The target was a toxin from Sphingomonadales.

Target sequence: MRDIRLTRAAERDIGDIERFSAAEFGSAATFEYLTGLHEAMAHLRNFPGLGVPRDDLKPDVRSLRYASHRIYYRPMPRGILIQRILHYARQVRREMLDDR

Starting antibody Fv, with heavy (HC) and light (LC) chains each numbered sequentially: VH: DVQLQESGPSLVKPSQTLSLTCSVTGDSVSSDQWSWIRKFPGNRLEYMGYVDNKGNTGYNPSLKSRISITRDTSKNQYYLDLNSVTTEDTATYYCANNSGTYWGQGTLVTVSA VL: DIVLTQSPATLSVTPGNSVSLSCRASQSIGNYLHWYQQKSHESPRLLIKYADLFLSGIPSRFSGSGSGTDFTLSINSVETEDFGMYFCQQGLRGNKTFGGGTKLEIK

Backbone model:
Amino acid sequence: MRDIRLTRAAERDIGDIERFSAAEFGSAATFEYLTGLHEAMAHLRNFPGLGVPRDDLKPDVRSLRYASHRIYYRPMPRGILIQRILHYARQVRREMLDDR
Amino acid sequence: DVQLQESGPSLVKPSQTLSLTCSVTGDSVSSDQWSWIRKFPGNRLEYMGYVDNKGNTGYNPSLKSRISITRDTSKNQYYLDLNSVTTEDTATYYCANNSGTYWGQGTLVTVSA
Amino acid sequence: DIVLTQSPATLSVTPGNSVSLSCRASQSIGNYLHWYQQKSHESPRLLIKYADLFLSGIPSRFSGSGSGTDFTLSINSVETEDFGMYFCQQGLRGNKTFGGGTKLEIK
């Protein structure tokens, strides 16, 4: 089955989103936001080509906007690798897109 | 490469305050949330609380009256203070980033008269 | 408070066989369930977040499933390095809690 893998940075990004959202919008809104984010990643697993190519950053990297964030990911033979999940206004550099 | 290291006493007397330090290298203590977790004899894990990138805290309700988690950005460290300890506070104490991707090696603290 | 109940408490398995570890929440937590492995004399290691999102570098023989109250960690073809404790953990708002653990041991 296809899987969804997170880099350590992407996992920390999700944690940062949870913390910020809980502080600003409360627990119910945070639950809804993170559930939708998880669903967006599941869609990317099923349809890896949904995001736009980001060859300006790295070969094979794609991004998909989800609400206030962009999901940066790379298609893999048996799934996808989520590299970062960053606020859409954030400037992204190639050094931030690590596979670990 | 992010690394965490606990330090502090291995033996504390009942009614005293348990004070531990977590030293962080490879990342700034200001760039993440940092937590303390302990493992009791018998392998039960308990989340104790966190401090965030602005110095705000959240604590396990069972510890709320006795716990303080603080940080010092100039030393790149954060701290656990647990007041009024009893033998039931004997555990291995871990520092970790709050998301759980980086952990210290743990330090055993025994509370004994 | 949300209680996580892990079962069985101990699983004895011969390497090469497959196992499933259960974690049950006292109320619905959606997909907010995480799995840790802890080997003897080591710190906990995060394997899976949000029920089925793997950390990079976790072997493909591990899989996670479930939502709501019932969650499963599966290991296909257990290897000798897999023996140790497995904990589930939930983190819905404020008070994070761990399950009691499942010990995976050699048969």
């Amino acid at each position: 089955m296809r899987d969804i893998r997170l880099t350590r940075a992407a996992e920390r990004d999700i944690g940062d989103i949870e913390r910020f959202s809980a502080a600003e919008f409360g627990s119910a809104a945070t639950f809804e936001y993170l559930t939708g984010l998880h669903e967006a990643m599941a869609h990317l697993r099923n349809f890896p080509g949904l995001g736009v190519p980001r060859d300006d950053l790295k070969p094979d990297v794609r991004s998909l906007r989800y609400a206030s964030h962009r999901i940066y990911y790379r298609p893999m033979p048996r799934g996808i690798l989520i590299q970062r999940i960053l606020h859409y206004a954030r400037q992204v550099r190639r050094e931030m897109l690590d596979d670990r | 490469d992010v690394q965490l290291q606990e330090s502090g006493p291995s033996l504390v007397k009942p009614s005293q305050t348990l004070s531990l330090t977590c030293s962080v290298t490879g990342d700034s203590v200001s760039s993440d949330q940092w937590s303390w977790i302990r493992k009791f004899p018998g392998n039960r894990l308990e989340y104790m609380g966190y401090v965030d990138n602005k110095g705000n805290t959240g604590y396990n309700p069972s510890l709320k009256s006795r716990i303080s988690i603080t940080r010092d950005t100039s030393k790149n460290q954060y701290y656990l203070d647990l007041n009024s300890v009893t033998t039931e506070d004997t555990a291995t104490y871990y520092c970790a980033n709050n998301s759980g991707t980086y952990w210290g090696q743990g330090t055993l603290v025994t509370v004994s008269a | 408070d949300i209680v996580l109940t892990q079962s069985p408490a101990t699983l004895s398995v011969t390497p090469g066989n497959s196992v499933s570890l259960s974690c049950r929440a006292s109320q619905s937590i959606g997909n907010y369930l995480h799995w840790y492995q802890q080997k003897s004399h080591e710190s906990p290691r995060l394997l899976i977040k949000y029920a089925d999102l793997f950390l990079s570098g976790i072997p493909s023989r591990f899989s996670g499933s479930g939502s709501g109250t019932d969650f499963t960690l599966s290991i296909n073809s257990v290897e000798t390095e897999d023996f140790g404790m497995y904990f589930c953990q939930q983190g819905l708002r404020g008070n994070k809690t761990f399950g009691g653990g499942t010990k995976l041991e050699i048969k």

All structures and outcomes here were computed, and none was measured in an assay.

## Variant 1: LC 32

LC Tyr32 to Trp made no appreciable difference to predicted affinity. The indole still lay against target Phe31 and Leu34, and the lost hydrogen bond to the target's Thr30 backbone appeared dispensable.

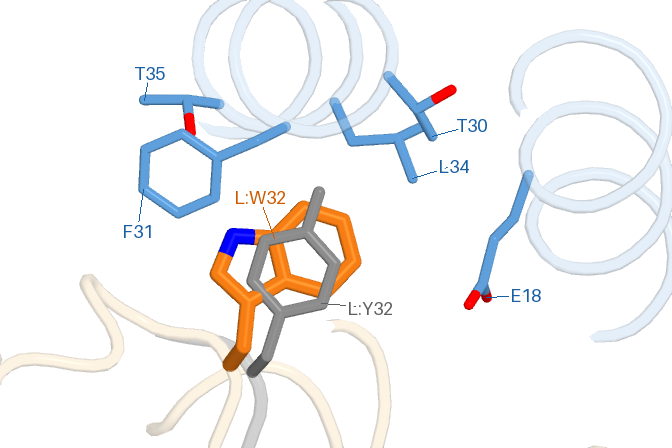
LC Tyr32 (gray) to Trp (orange), with target residues including Thr30, Phe31 and Leu34 in blue. In every panel, a dashed line is a polar contact in that particular model; the text goes by what most predictions agree on, which may be fewer bonds.

## Variant 2: HC 102, LC 55

Changing HC Tyr102 to Pro and LC Leu55 to Phe severely impaired predicted binding. Proline gave up the packing on target Arg8, and phenylalanine that on target Glu11. HC Ser99 and Thr101 also left that glutamate, and HC Asp27 lost its salt bridge to target Arg12. Either substitution could have been responsible.

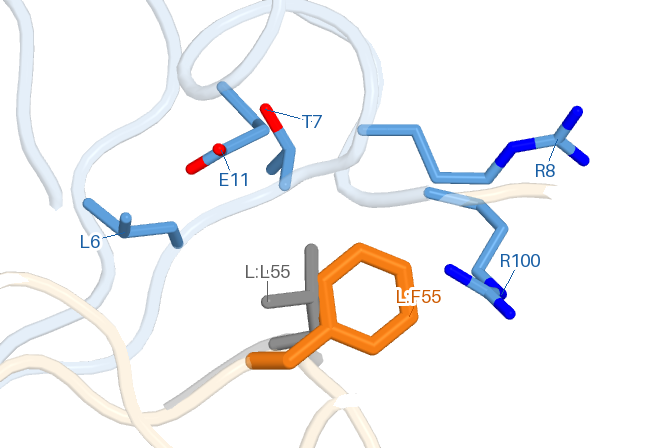
LC Leu55 to Phe, with target Leu6, Arg8 and Glu11.

## Variant 3: LC 31

LC Asn31 to Arg left predicted complex formation essentially unaffected. Arginine still rested on target His38 but no longer hydrogen-bonded to it. New bonds from LC Tyr32 to the target backbone at Phe31 and Thr35 may have compensated.

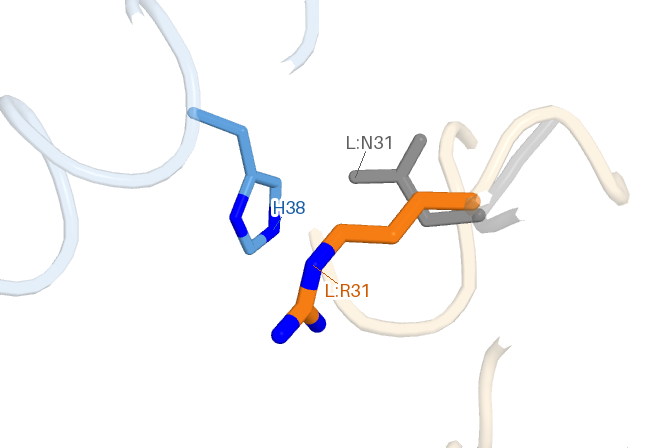
LC Asn31 to Arg, beside target His38.

## Variant 4: LC 50

LC Tyr50 to Ile gave a much worse predicted binder. The shorter, branched side chain met target His38 instead of Ile14. HC Asp27 and Asp32 lost their salt bridges to target Arg12, and HC Ser99 its hydrogen bond to target Glu11, suggesting that the tyrosine helped seat both chains.

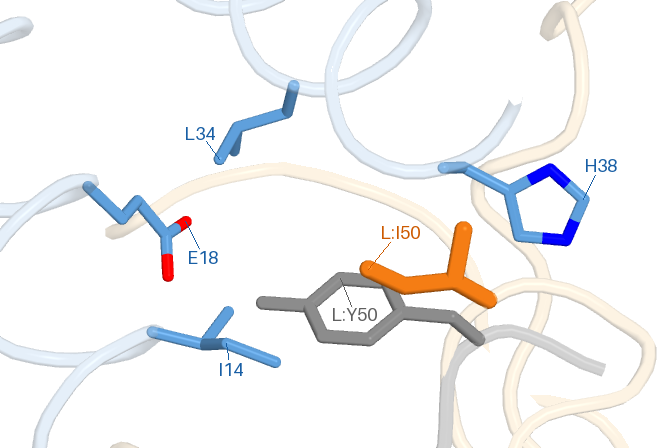
LC Tyr50 to Ile, near target Ile14 and His38.

## Variant 5: LC 50, 55, 92

With LC Tyr50 to Phe, Leu55 to Arg and Leu92 to Arg, computed affinity fell far below that of the incumbent, still the starting design. Phe50 retained target Ile14, and Arg92 lay against target Phe31. Arg55 paired with target Glu11 but approached the like charge of target Arg8, while HC Asp32 lost its bridge to target Arg12. Repulsion was a plausible cause, though not an isolated one.

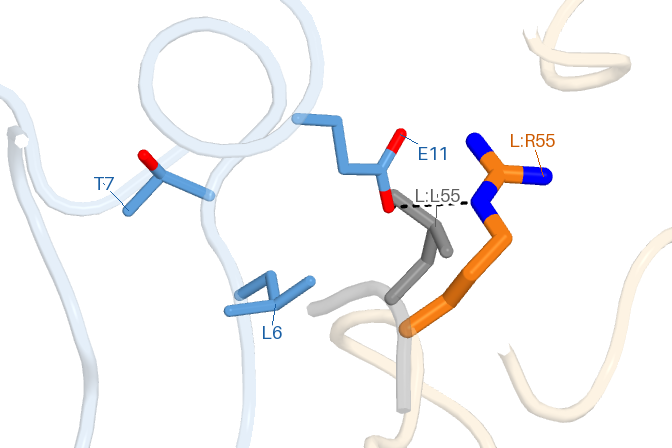
LC Leu55 to Arg, with target Leu6, Thr7 and Glu11.

## Variant 6: HC 101, LC 53

HC Thr101 to Asn with LC Leu53 to Gly greatly weakened modelled binding. The threonine had touched target Glu11, and the leucine had nestled among target Ile4, Leu6, His38 and Met41. Emptying that largely hydrophobic site may have hurt, but the variant could not be placed reliably enough to read new contacts.

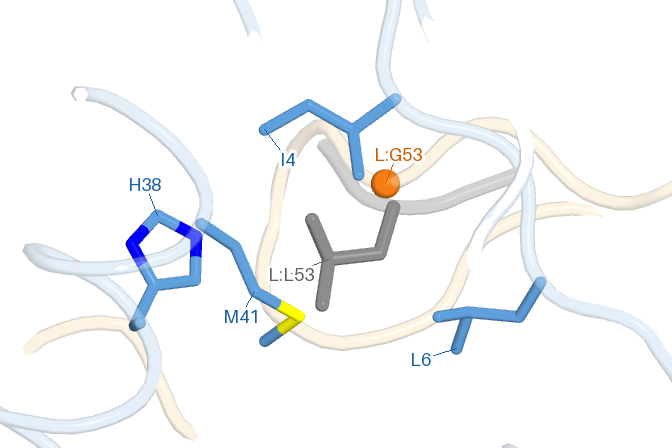
LC Leu53 to Gly, superposed on the earlier pose, with target Ile4, Leu6, His38 and Met41.

## Variant 7: HC 102, LC 32, 92

HC Tyr102 to Trp, LC Tyr32 to Phe and LC Leu92 to Tyr were together predicted to favor complex formation, and this became the incumbent. Tyr92 packed against target Phe31, which leucine had only grazed, while Phe32 kept target Phe31 and Leu34. Trp102 scarcely reached target Arg8, and LC Asp52 gained a salt bridge to target Arg45. The added aromatic packing may have helped, but the credit could not be divided.

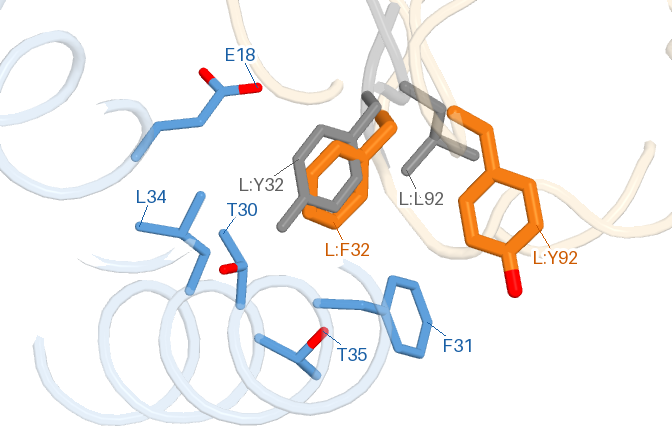
LC Tyr32 to Phe and Leu92 to Tyr, around target Phe31 and Leu34.

## Variant 8: LC 32, 53, 54

LC Phe32 to Leu, Leu53 to Ser and Phe54 to His made a worse predicted binder, in a different pose. Leu32 moved to target Thr35 and His38, and Ser53 retained only target Ile4. His54 bonded to target Asp3 but lacked the backbone pairing with target Ile4 and Leu6, which had probably held the loop in register.

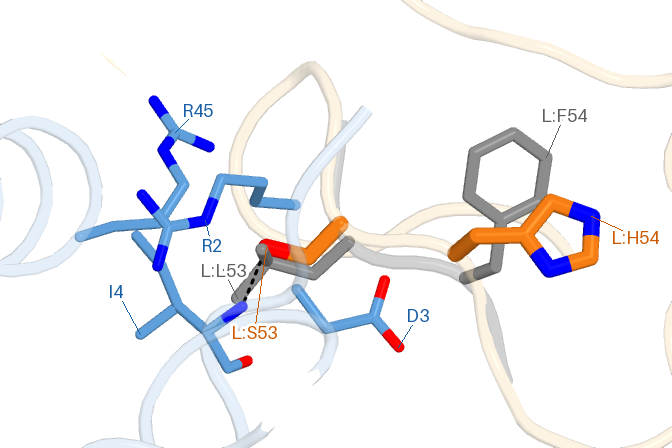
LC Leu53 to Ser and Phe54 to His near target Asp3 and Ile4, with the old binder superposed on the new pose.

## Variant 9: LC 53

For LC Leu53 to Met, expected affinity stayed level with the incumbent, which was retained. Methionine, similarly hydrophobic, reached the same target residues: Ile4, Leu6, His38 and Met41.

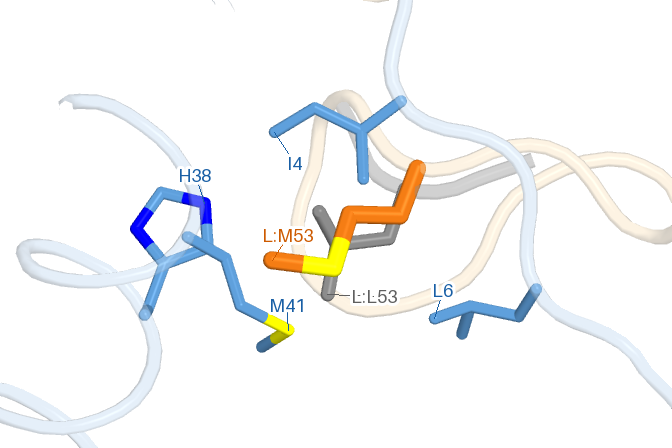
LC Leu53 to Met, among target Ile4, Leu6, His38 and Met41.

## Variant 10: LC 50, 54, 92

Changing LC Tyr50 to Asn, Phe54 to Trp and Tyr92 to His impaired predicted binding. Trp54 preserved the backbone pairing, and His92 stayed on target Phe31. Asn50 lost target Ile14 and merely brushed target His38, making it the likeliest cause.

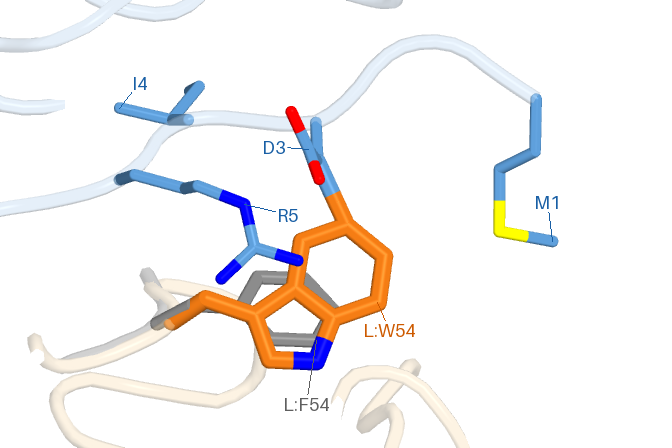
LC Phe54 to Trp, alongside target Asp3, Ile4 and Arg5.

## Variant 11: LC 50, 55

LC Tyr50 to Arg with Leu55 to Asp was predicted to disfavor complex formation strongly. No dependable pose emerged. Conceivably, arginine suited the hydrophobic target Ile14 poorly, and aspartate was repelled by target Glu11, the leucine's former partner.

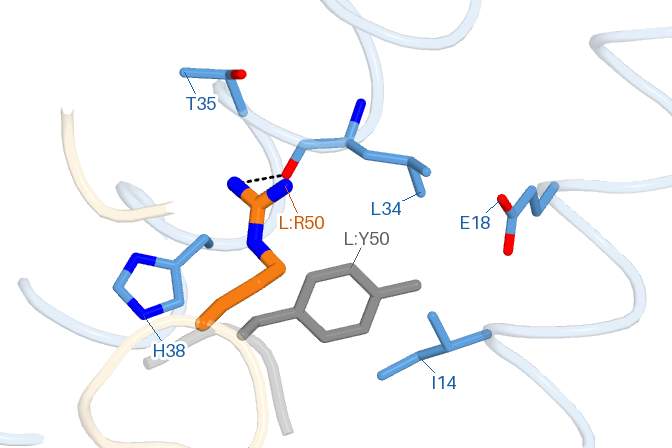
LC Tyr50 to Arg, with target Ile14, Glu18 and His38.

## Variant 12: HC 53

HC Asn53 to Tyr was a neutral change for predicted binding and was not kept. Both side chains leaned on target Arg19, so the ring apparently added little.

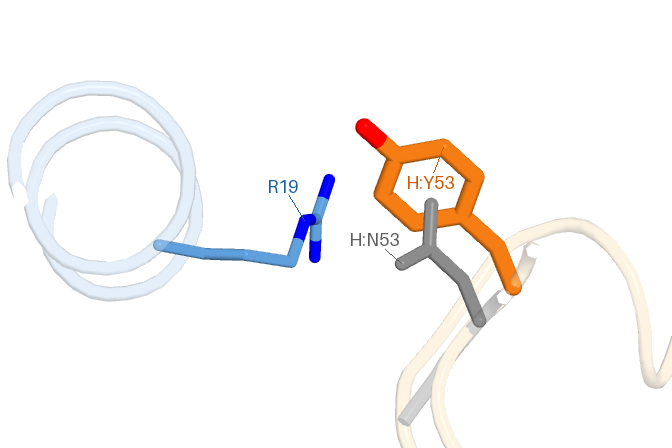
HC Asn53 to Tyr, beside target Arg19.

## Variant 13: LC 30, 53

LC Gly30 to Pro with Leu53 to Asn improved computed affinity, and both were carried forward. Pro30 only skimmed target Thr35, as glycine had target Phe31. Asn53 kept target Ile4 and Leu6 but released His38 and Met41. LC Tyr50 gained packing on target Leu6 and a hydrogen bond to target Glu11, while LC hydrogen bonds to target His38 disappeared. Proline may have stiffened its loop; these mixed contacts did not clearly explain the gain.

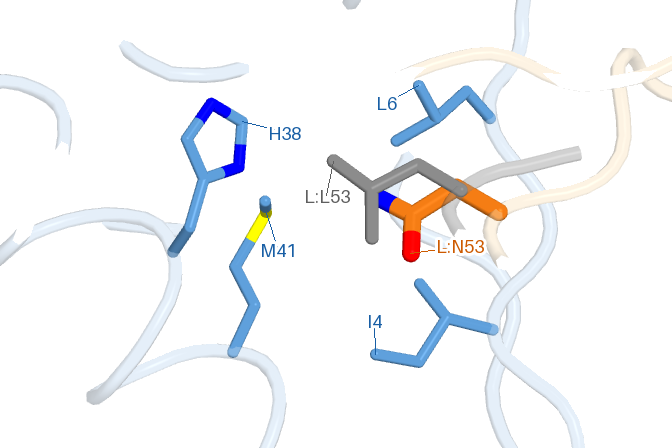
LC Leu53 to Asn, with target Ile4, Leu6, His38 and Met41.

## Variant 14: LC 53

Changing LC Asn53 to Phe enhanced predicted binding, giving a new incumbent. The ring held target Ile4 and Leu6 and recovered His38 and Met41, presumably filling the space between strand and helix better. LC Asn31 regained its hydrogen bond to target His38.

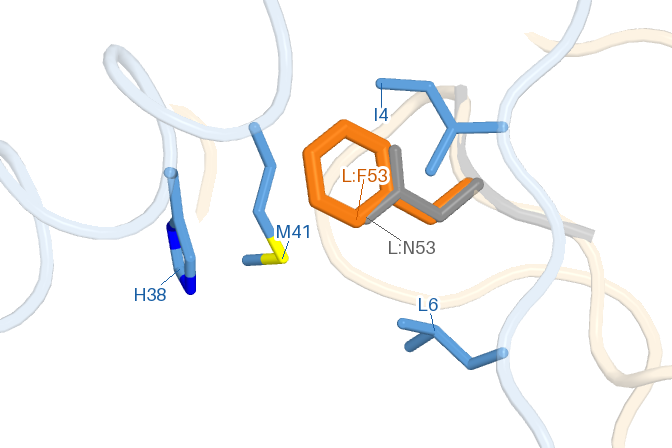
LC Asn53 to Phe, among target Ile4, Leu6, His38 and Met41.

## Variant 15: LC 54, 55, 92

LC Phe54 to Tyr, Leu55 to Ser and Tyr92 to Ile strongly disfavored the modelled complex. Tyr54 and Ile92 preserved their predecessors' contacts. Ser55 traded packing on target Arg8 for a hydrogen bond to target Glu11, against which HC Ser99 and Thr101 no longer packed. That pointed to the serine, without isolating it.

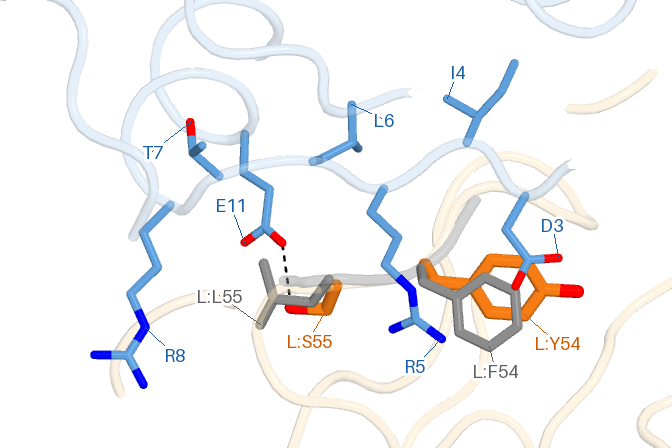
LC Phe54 to Tyr and Leu55 to Ser, with target Arg5, Arg8 and Glu11.

## What the predictions favor

Variant 14 was the best overall, with predicted binding far better than the start. It carried HC Trp102 and LC Pro30, Phe32, Phe53 and Tyr92.

Final sequence: VH: DVQLQESGPSLVKPSQTLSLTCSVTGDSVSSDQWSWIRKFPGNRLEYMGYVDNKGNTGYNPSLKSRISITRDTSKNQYYLDLNSVTTEDTATYYCANNSGTWWGQGTLVTVSA VL: DIVLTQSPATLSVTPGNSVSLSCRASQSIPNFLHWYQQKSHESPRLLIKYADFFLSGIPSRFSGSGSGTDFTLSINSVETEDFGMYFCQQGYRGNKTFGGGTKLEIK

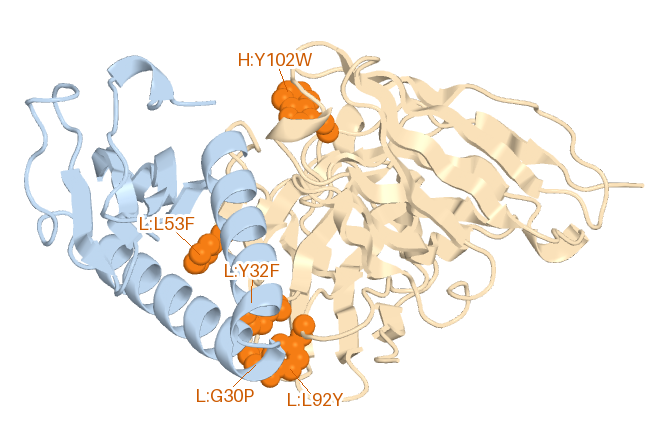
The final complex, with the target pale blue, the binder pale orange and substituted side chains as orange spheres.

The predictions favored an interface built around the second LC loop, with Phe54 and Ser56 pairing backbone to backbone with the target strand at Ile4 and Leu6. At LC 53, phenylalanine spanning target Ile4, Leu6, His38 and Met41 beat asparagine, although it was never compared directly with leucine. Aromatics at LC 32 and 92 covered target Phe31. Around this core, HC Asp27 and Asp32 paired with target Arg12, LC Lys49 with target Glu11, and LC Asp52 with target Arg45.

The predictions also favored keeping LC Tyr50 against target Ile14, and LC Leu55 near target Arg8 and Glu11. Every variant replacing either fared worse, as did those with glycine or serine at LC 53. Those substitutions looked best avoided, though among them only LC Tyr50 to Ile was tested alone.